Student: The target is N-acetylglutamate synthase: MKKNDSTFFNYDNRVFVSSKNTSNGEVDGRTHFVYHQEDAVVWAEYEGGEIVRGSLLGTADEKGNLHFCYHHINTSGTVRAGECKSTPHVLSDGRLQMHESWHWLNGDCSSGTSIIEEAEG

The starting binder is this nanobody, numbered sequentially along its chain: QLQLVESGGGLVQAGGSMRLSCAASGFSLENLAGWHRQAPGKQRELVAKIVGGSTNYDDSVKGRFTISRDNTKNTVYLQMNSLKVEDTAVYYCAALLQTPDGNDLYWGQGTQVTVSS

Predicted starting complex, target first:
């Protein structure tokens, strides 16, 4: 893997909060994500709201698009897992807004969309 | 049609200065533009970028190179000072166009910068 070769984006140490999710999702506005990156490898931890503890792991391409798998334990004690494609959009103030298309890999295996936005500093 | 056109390259003596320009046509340069370079036999590497209002530089050029943007001319610049022979490369302008379906990355054709000792 190439070292820190993203053309425009580096996700390391960036914090996101959820701003929208479809009703079949479990992430909401109380959920925060702490992202990390090494070369093309991106991972994050998330928690808050219905999420007791969550993790995601995936890759970034040269355009900054992410493809990852995620899993978490919700407040009902259930393990949920899914797959997501996440695309960066730079806001006018320089913060990132990630537009996400996801699907559950367990449960009803339904699909949804979400938006997470970089926390104000 | 959508394109990026670099200009300003050429031959310069070590220690000299040069300014590269990159004009966009067919779309607006907005938040995401940058310069990369490729020396013979090496991979293309990032030199400088503007993301939102923030600038970022490769360590090898910090303090010597400055990226800037003129939105009225739809143009991004790279001011290169204190040039070294190892700065010799083809310099490419890059821009990221954000669309509803995802991001598109555009490259210019490149402009040669040659620094002589």
């Amino acid at each position: 893997m190439k070292k820190n070769d993203s053309t425009f984006f580096n996700y390391d140490n960036r914090v996101f909060v959820s701003s929208k999710n479809t009703s079949n999702g479990e992430v909401d506005g109380r959920t925060h994500f702490v992202y990390h990156q090494e070369d093309a490898v991106v991972w994050a931890e998330y928690e808050g709201g219905e999420i007791v503890r969550g993790s995601l792991l995936g890759t970034a391409d040269e355009k900054g698009n992410l493809h990852f798998c995620y899993h978490h334990i919700n407040t009902s004690g259930t393990v949920r897992a899914g797959e997501c494609k996440s695309t960066p959009h730079v806001l006018s103030d320089g913060r990132l807004q990630m537009h996400e298309s996801w699907h559950w890999l367990n449960g009803d295996c339904s699909s949804g969309t979400s938006i997470i936005e970089e926390a104000e500093g | 049609q959508l394109q990026l056109v670099e200009s300003g390259g050429g031959l310069v003596q070590a220690g000299g200065s040069m300014r590269l320009s990159c004009a966009a046509s067919g779309f607006s340069l907005e938040n995401l533009a940058g310069w990369h370079r490729q020396a013979p036999g090496k991979q293309r590497e990032l030199v400088a970028k503007i993301v939102g209002g923030s600038t970022n530089y490769d360590d090898s050029v910090k303090g010597r190179f400055t990226i800037s943007r003129d939105n009225t001319k739809n143009t991004v610049y790279l001011q290169m000072n204190s040039l070294k022979v190892e700065d010799t490369a083809v310099y490419y302008c890059a821009a990221l166009l954000q669309t509803p379906d995802g991001n598109d990355l555009y490259w210019g054709q490149g402009t040669q910068v040659t620094v002589s000792s």

Tutor: All structures and binding outcomes here are computed predictions, untested by experiment.

Student: The first trial makes three binder substitutions: L32F in CDR1, with L96I and L105H in CDR3. What happens?

Tutor: Computed binding goes down sharply, so the starting design remains the running best. Binder L32 lies against target V90, L96 against target F8, F9 and K63, and L105 against target F8 and E62. Replacing all three leucines may spoil that packing, but the variant cannot be placed reliably, and no single substitution can be blamed.

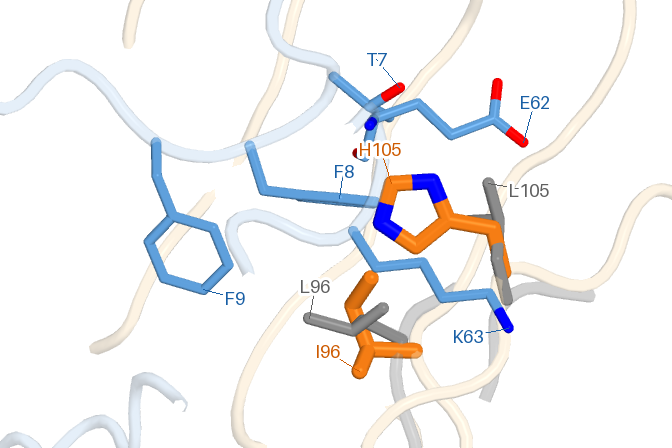
L105H and L96I are overlaid on the earlier pose near target F8, F9, E62 and K63, with old side chains gray, new ones orange and target residues blue. Each close-up shows one of several predicted models, with close polar atoms joined by dashes; a bond that most other predictions lack is treated as absent in the text.

Student: What about N103Y in CDR3?

Tutor: It ranks about the same and is not kept. The asparagine hydrogen-bonds to the backbone of target P88. Tyrosine instead rests against target F9, P88 and H89 and bonds to the backbone of V90, apparently an even trade.

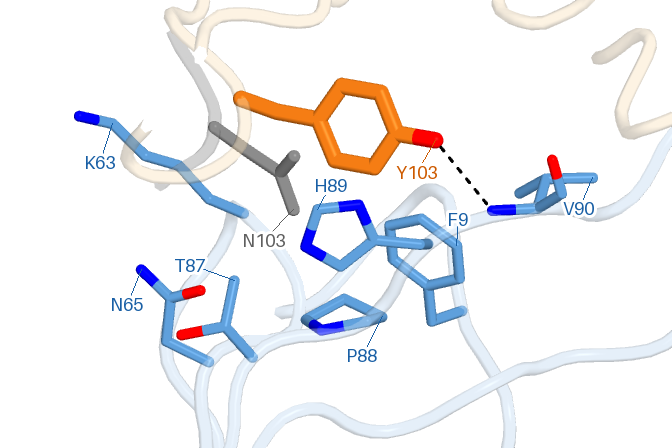
N103Y is shown with target F9, P88, H89 and V90.

Student: How do A33V, G52Y and G102D fare, one in each CDR?

Tutor: They are predicted to strengthen binding and give a new running best. Both glycines only graze the target. Binder Y52 now lies along target V90, L91 and S92, hydrogen-bonding to the V90 backbone, while binder D102 forms a salt bridge with target K63. Binder N103 gains a backbone hydrogen bond to that lysine, though V51 loses target V90. Position 33 just brushes target F8 either way. The added ring and charge pair plausibly help, but neither is tested alone.

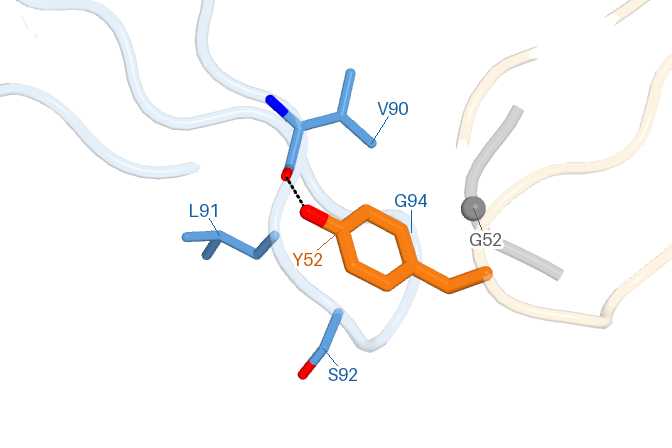
G52Y is shown with target V90, L91, S92 and G94.

Student: And L96F with T99L, both in CDR3?

Tutor: The pair ranks better and is carried forward. In the running best, binder L96 contacts target F8 and F9; phenylalanine keeps both and also reaches K63. Position 99 has no persistent contact before or after. A larger hydrophobic group may suit this aromatic patch, although either substitution could be responsible.

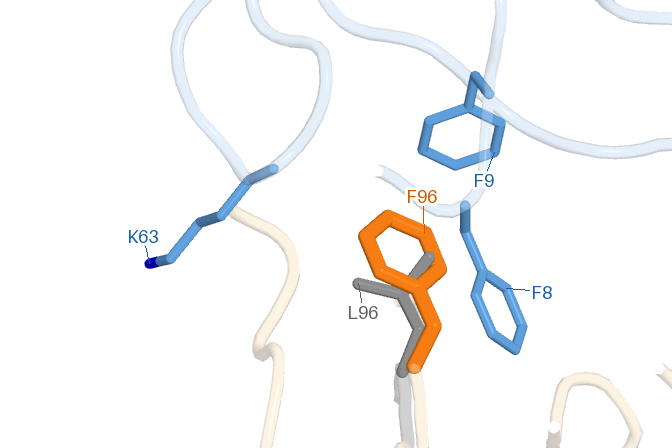
L96F is shown beside target F8, F9 and K63.

Student: What does L29D do in CDR1?

Tutor: Computed binding goes up, and D29 joins the running best. Neither side chain holds a contact with the target, so the effect seems indirect. Binder L32, L46 and V51 gain packing against target F9, F8 and V90, respectively, while binder Y52 loses its packing and hydrogen bond with target V90. Perhaps the loops settle differently.

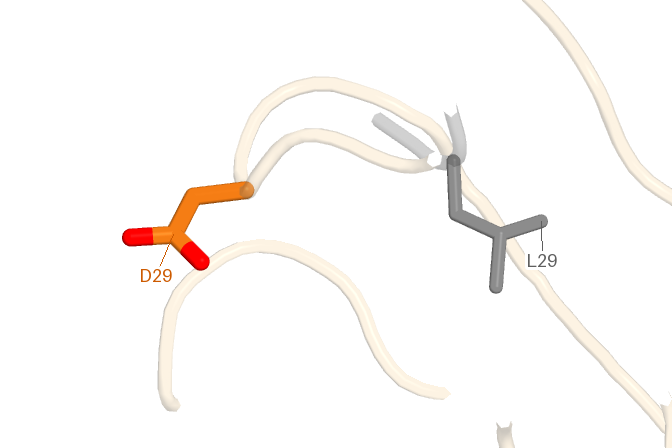
L29D is shown with the old binder overlaid on the new pose and no target residue close enough to draw.

Student: What follows from P100E in CDR3?

Tutor: It ranks worse, so proline stays. Neither residue steadily touches the target, and the contacts do not explain the loss. Proline's restricted backbone might help shape the loop.

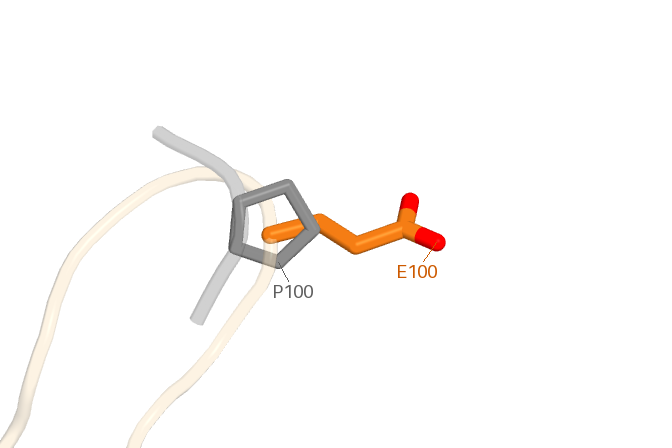
P100E is shown with no target residue near enough to draw.

Student: Suppose CDR3 takes L99K, D102I and L105Y together.

Tutor: That is predicted to weaken binding greatly, and the set is dropped. Isoleucine removes the salt bridge from binder D102 to target K63, and position 99 loses its light touch on target H89. Binder Y105 keeps target F8 and K63, exchanges E62 for T7, and hydrogen-bonds to T7 and the F8 backbone. Binder D104 takes over pairing with target K63, yet these new bonds evidently do not compensate.

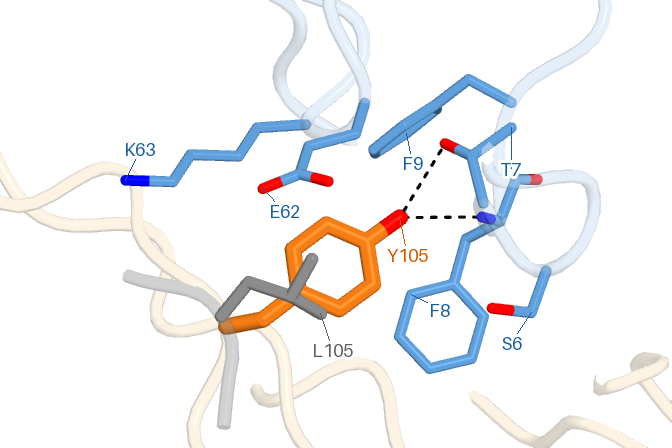
L105Y is shown among target T7, F8, E62 and K63.

Student: How about Y52L in CDR2 with A95F in CDR3?

Tutor: This ranks far worse, and neither is kept. Binder Y52 rests on target L91 and S92, while A95 scarcely reaches target F8. The variant has no dependable pose, so lost ring packing and crowding at position 95 are only possibilities.

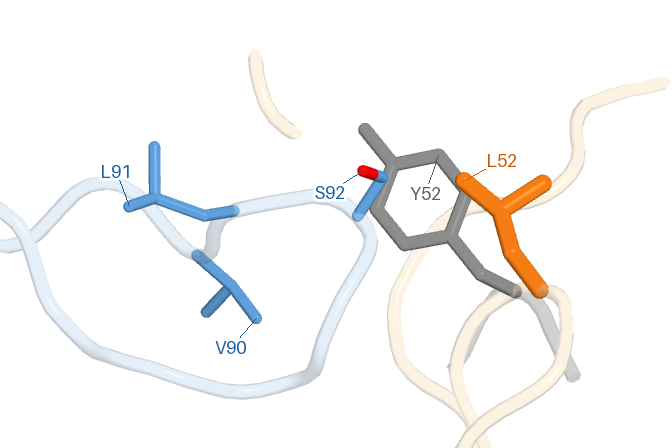
Y52L is shown with target V90, L91 and S92.

Student: And G34I alone, in CDR1?

Tutor: Computed binding falls steeply, so glycine stays. Binder G34 lies just within reach of target F8, and with isoleucine no convincing placement emerges. There is probably too little room for a bulky, branched side chain.

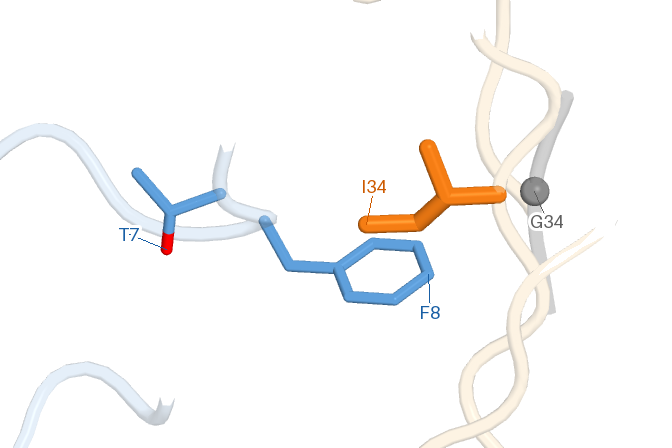
G34I is overlaid on the earlier pose beside target T7 and F8.

Student: What if N103Y and L105H are combined in CDR3?

Tutor: They rank far worse and are discarded. Binder N103 hydrogen-bonds with target K63 and the P88 backbone, and L105 sits against target F8, E62 and K63. The variant's pose is too uncertain to give new contacts. N103Y makes little difference earlier, which casts suspicion on the more polar histidine, but the surrounding loop has since changed.

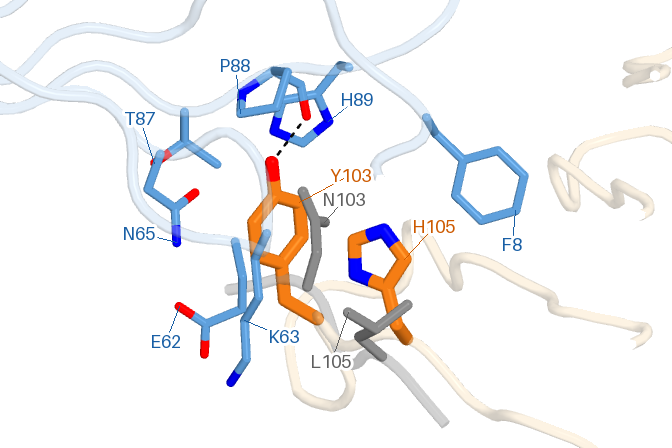
N103Y and L105H are shown with target F8, E62, K63, P88 and H89.

Student: Does F96Y in CDR3 change anything?

Tutor: It is predicted to weaken binding substantially, so F96 remains. Tyrosine keeps target F8 and F9 but loses K63, and the pose shifts. Binder Y52 leaves target L91, while binder D104 gains a salt bridge to target K63. The only addition is a hydroxyl, suggesting that this site tolerates its polarity or extra length poorly.

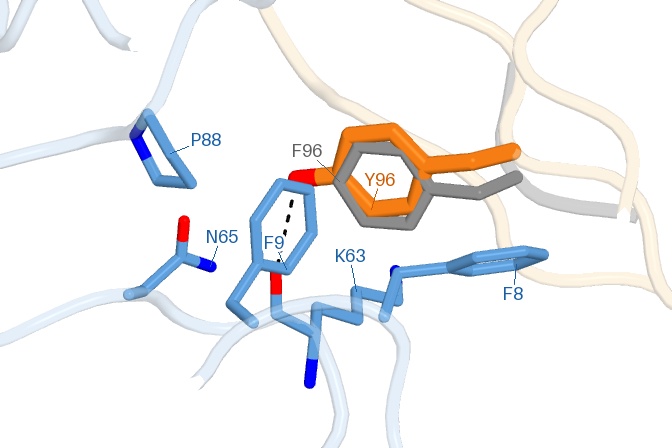
F96Y is shown with target F8, F9, K63, N65 and P88.

Student: What comes of Y52L in CDR2, with F96I and L99I in CDR3?

Tutor: Computed binding goes down, leaving the running best unchanged. Binder position 52 keeps target S92 but loses L91; position 96 keeps target F8 and F9 but loses K63; position 99 stops brushing target H89. Binder S54 gains target D93, but N103 loses its backbone bond to target K63. Thinner packing at several sites may add up.

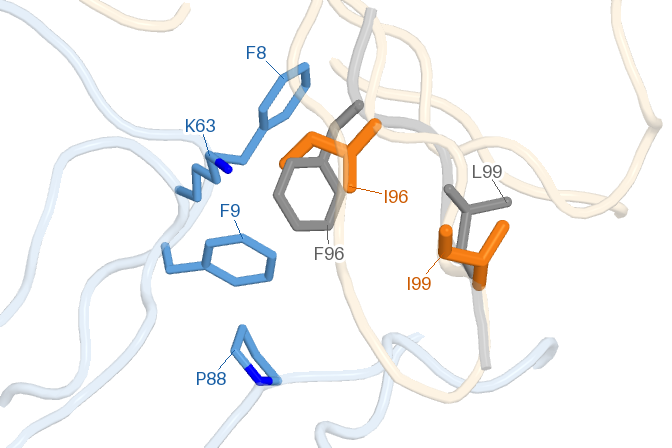
F96I and L99I are shown with target F8, F9, K63 and P88.

Student: And F96I with D102E, both in CDR3?

Tutor: The pair ranks worse and is set aside. Isoleucine still meets target F8, F9 and K63, and glutamate preserves the salt bridge. Elsewhere, binder D101 gains a backbone bond to target T87, but binder R44, L46 and N103 lose interactions with target S6, F8 and K63, respectively. Different branching or a longer acid may displace neighbours even while local contacts survive.

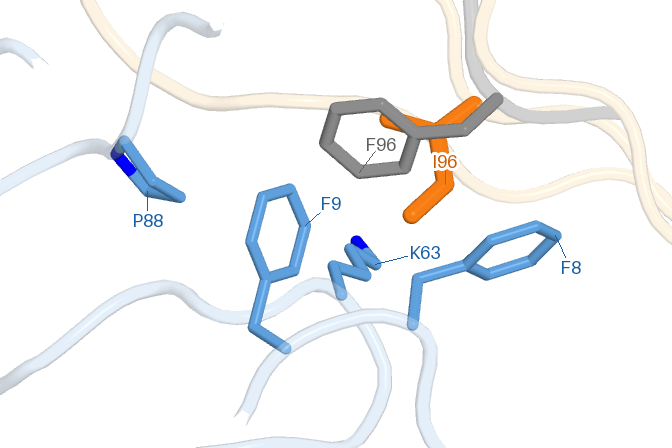
F96I is shown near target F8, F9, K63 and P88.

Student: How does A94I do, at the base of CDR3?

Tutor: It ranks far worse, so alanine stays. Both side chains contact target F8, and binder R44 loses target S6. That modest change hardly explains such a drop; isoleucine may simply be too large for the space beside the target's ring.

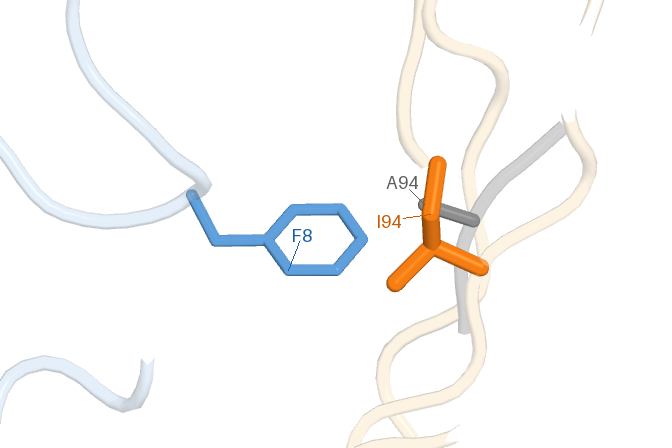
A94I is shown beside target F8.

Student: What about S54L in CDR2 with F96L in CDR3?

Tutor: Computed binding goes up, making this the running best. Binder S54 has no lasting contact, whereas leucine skims target S92, D93 and G94. Position 96, back to leucine, still meets target F8, F9 and K63. Contacts also gather at target T7: binder H36 bonds to its backbone, and binder L105 and W107 pack against it. In exchange, binder H36 and R44 leave target S6, and L105 leaves target F8. The rearrangement may explain the gain, but neither substitution is isolated.

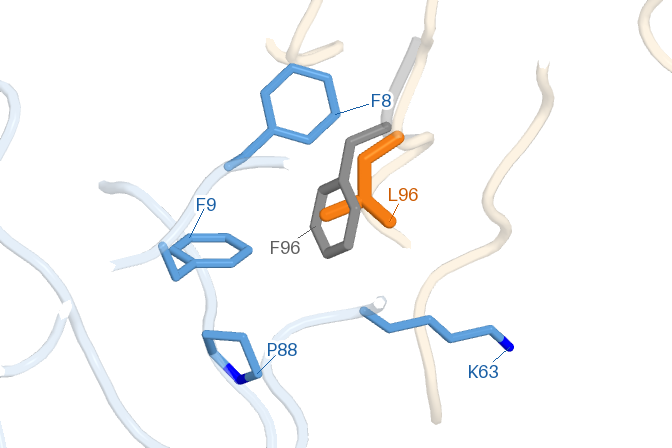
F96L is shown with target F8, F9, K63 and P88.

Student: Then L32F in CDR1 with Y52I in CDR2?

Tutor: Predicted binding weakens sharply, and both are rejected. Binder L32 spans target F8, F9 and V90, while Y52 covers target L91 and S92. No trustworthy pose emerges for the variant. Phenylalanine might crowd the first site, or isoleucine might cover the second poorly.

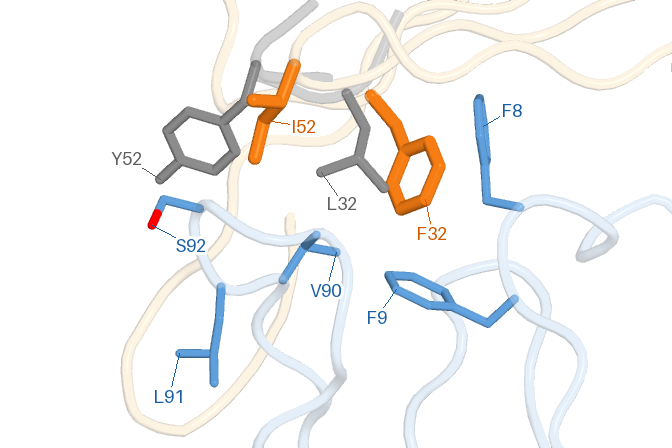
L32F and Y52I are shown with target F8, F9, V90, L91 and S92.

Student: Where do L96V and D101Q in CDR3 land?

Tutor: They rank worse and are not kept. The shorter valine retains target F8 and F9 but misses K63, while position 101 only grazes target T87 either way. Binder H36 and L105 lose their hold on target T7. New contacts from binder H36, L46 and L54 to target F8, T7 and D93, respectively, seem insufficient to offset this.

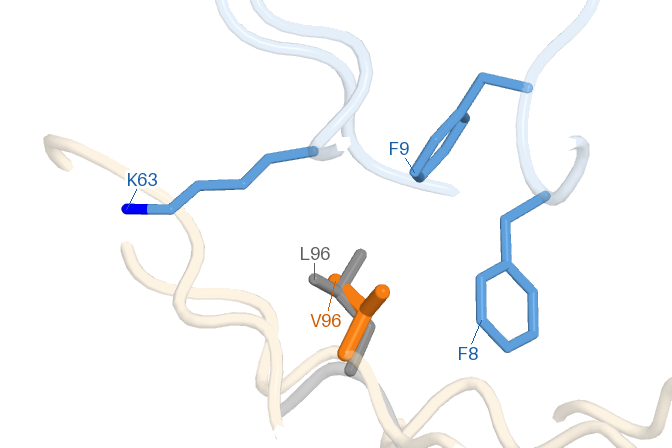
L96V is shown beside target F8, F9 and K63.

Student: What happens with L32Y and G34H in CDR1?

Tutor: Computed binding drops a long way, so the running best stands. Tyrosine keeps the leucine's contacts with target F8, F9 and V90, and histidine presses against F8 where glycine hardly reaches it. Binder L54 gains target D93, and L105 gains target F8. However, binder H36 loses its bond and packing with target T7, and Q43 loses target K3. Added bulk may push the framework away.

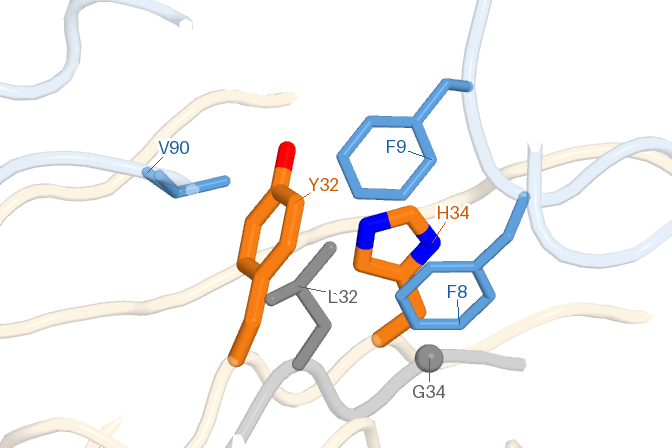
L32Y and G34H are shown with target F8, F9 and V90.

Student: And Y52W in CDR2 with D101S in CDR3?

Tutor: The ranking is essentially unchanged, and the pair is not adopted. Tryptophan keeps target L91 and S92, adds V90, and hydrogen-bonds to the V90 and L91 backbones. Serine, like aspartate, merely brushes target T87. Extra contacts need not improve predicted binding.

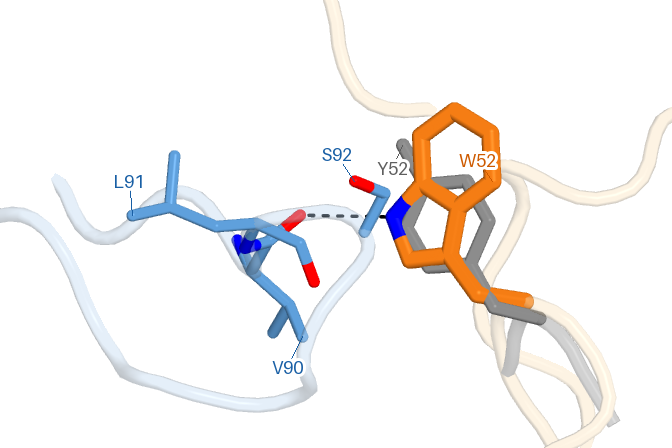
Y52W is shown with target V90, L91 and S92.

Student: Which design is best overall?

Tutor: The one carrying L29D, A33V, G52Y, S54L, T99L and G102D, with its original L96 restored. It ranks far better than the start and has a confidently predicted interface: QLQLVESGGGLVQAGGSMRLSCAASGFSDENLVGWHRQAPGKQRELVAKIVYGLTNYDDSVKGRFTISRDNTKNTVYLQMNSLKVEDTAVYYCAALLQLPDDNDLYWGQGTQVTVSS

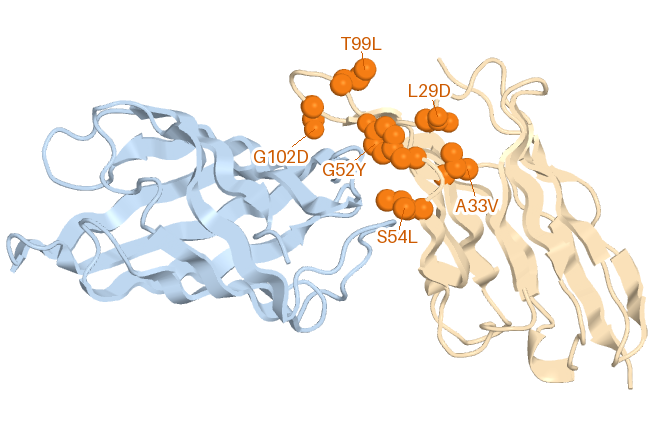
The whole final complex is shown with the target pale blue, the binder pale orange and side chains that differ from the start as orange spheres.

Student: So what does this target want from a binder?

Tutor: The predictions favor closely fitted hydrophobic packing around target F8, F9 and V90, supplied by binder L32, V51, A94 and L96, with binder K49 bonding to the backbone of target F8. Position 96 accepts leucine or phenylalanine. Around that core, they favor an aromatic at binder 52 along target L91 and S92, and aspartate at binder 102 to pair with target K63 and bond to N65. Binder Q98, L99 and N103 hydrogen-bond along the target strand from P88 to V90, while binder H36, L105 and W107 gather around target T7.

They argue against bulk at binder 34 and 94, tyrosine at 96, and glutamate in place of P100. Aromatics at binder 32, leucine or isoleucine at 52, isoleucine or valine at 96, and replacements for D102 or L105 also deserve caution, although they appear only in combinations. Overall, the predictions favor side chains that fit without disturbing their neighbours over those that merely add contacts.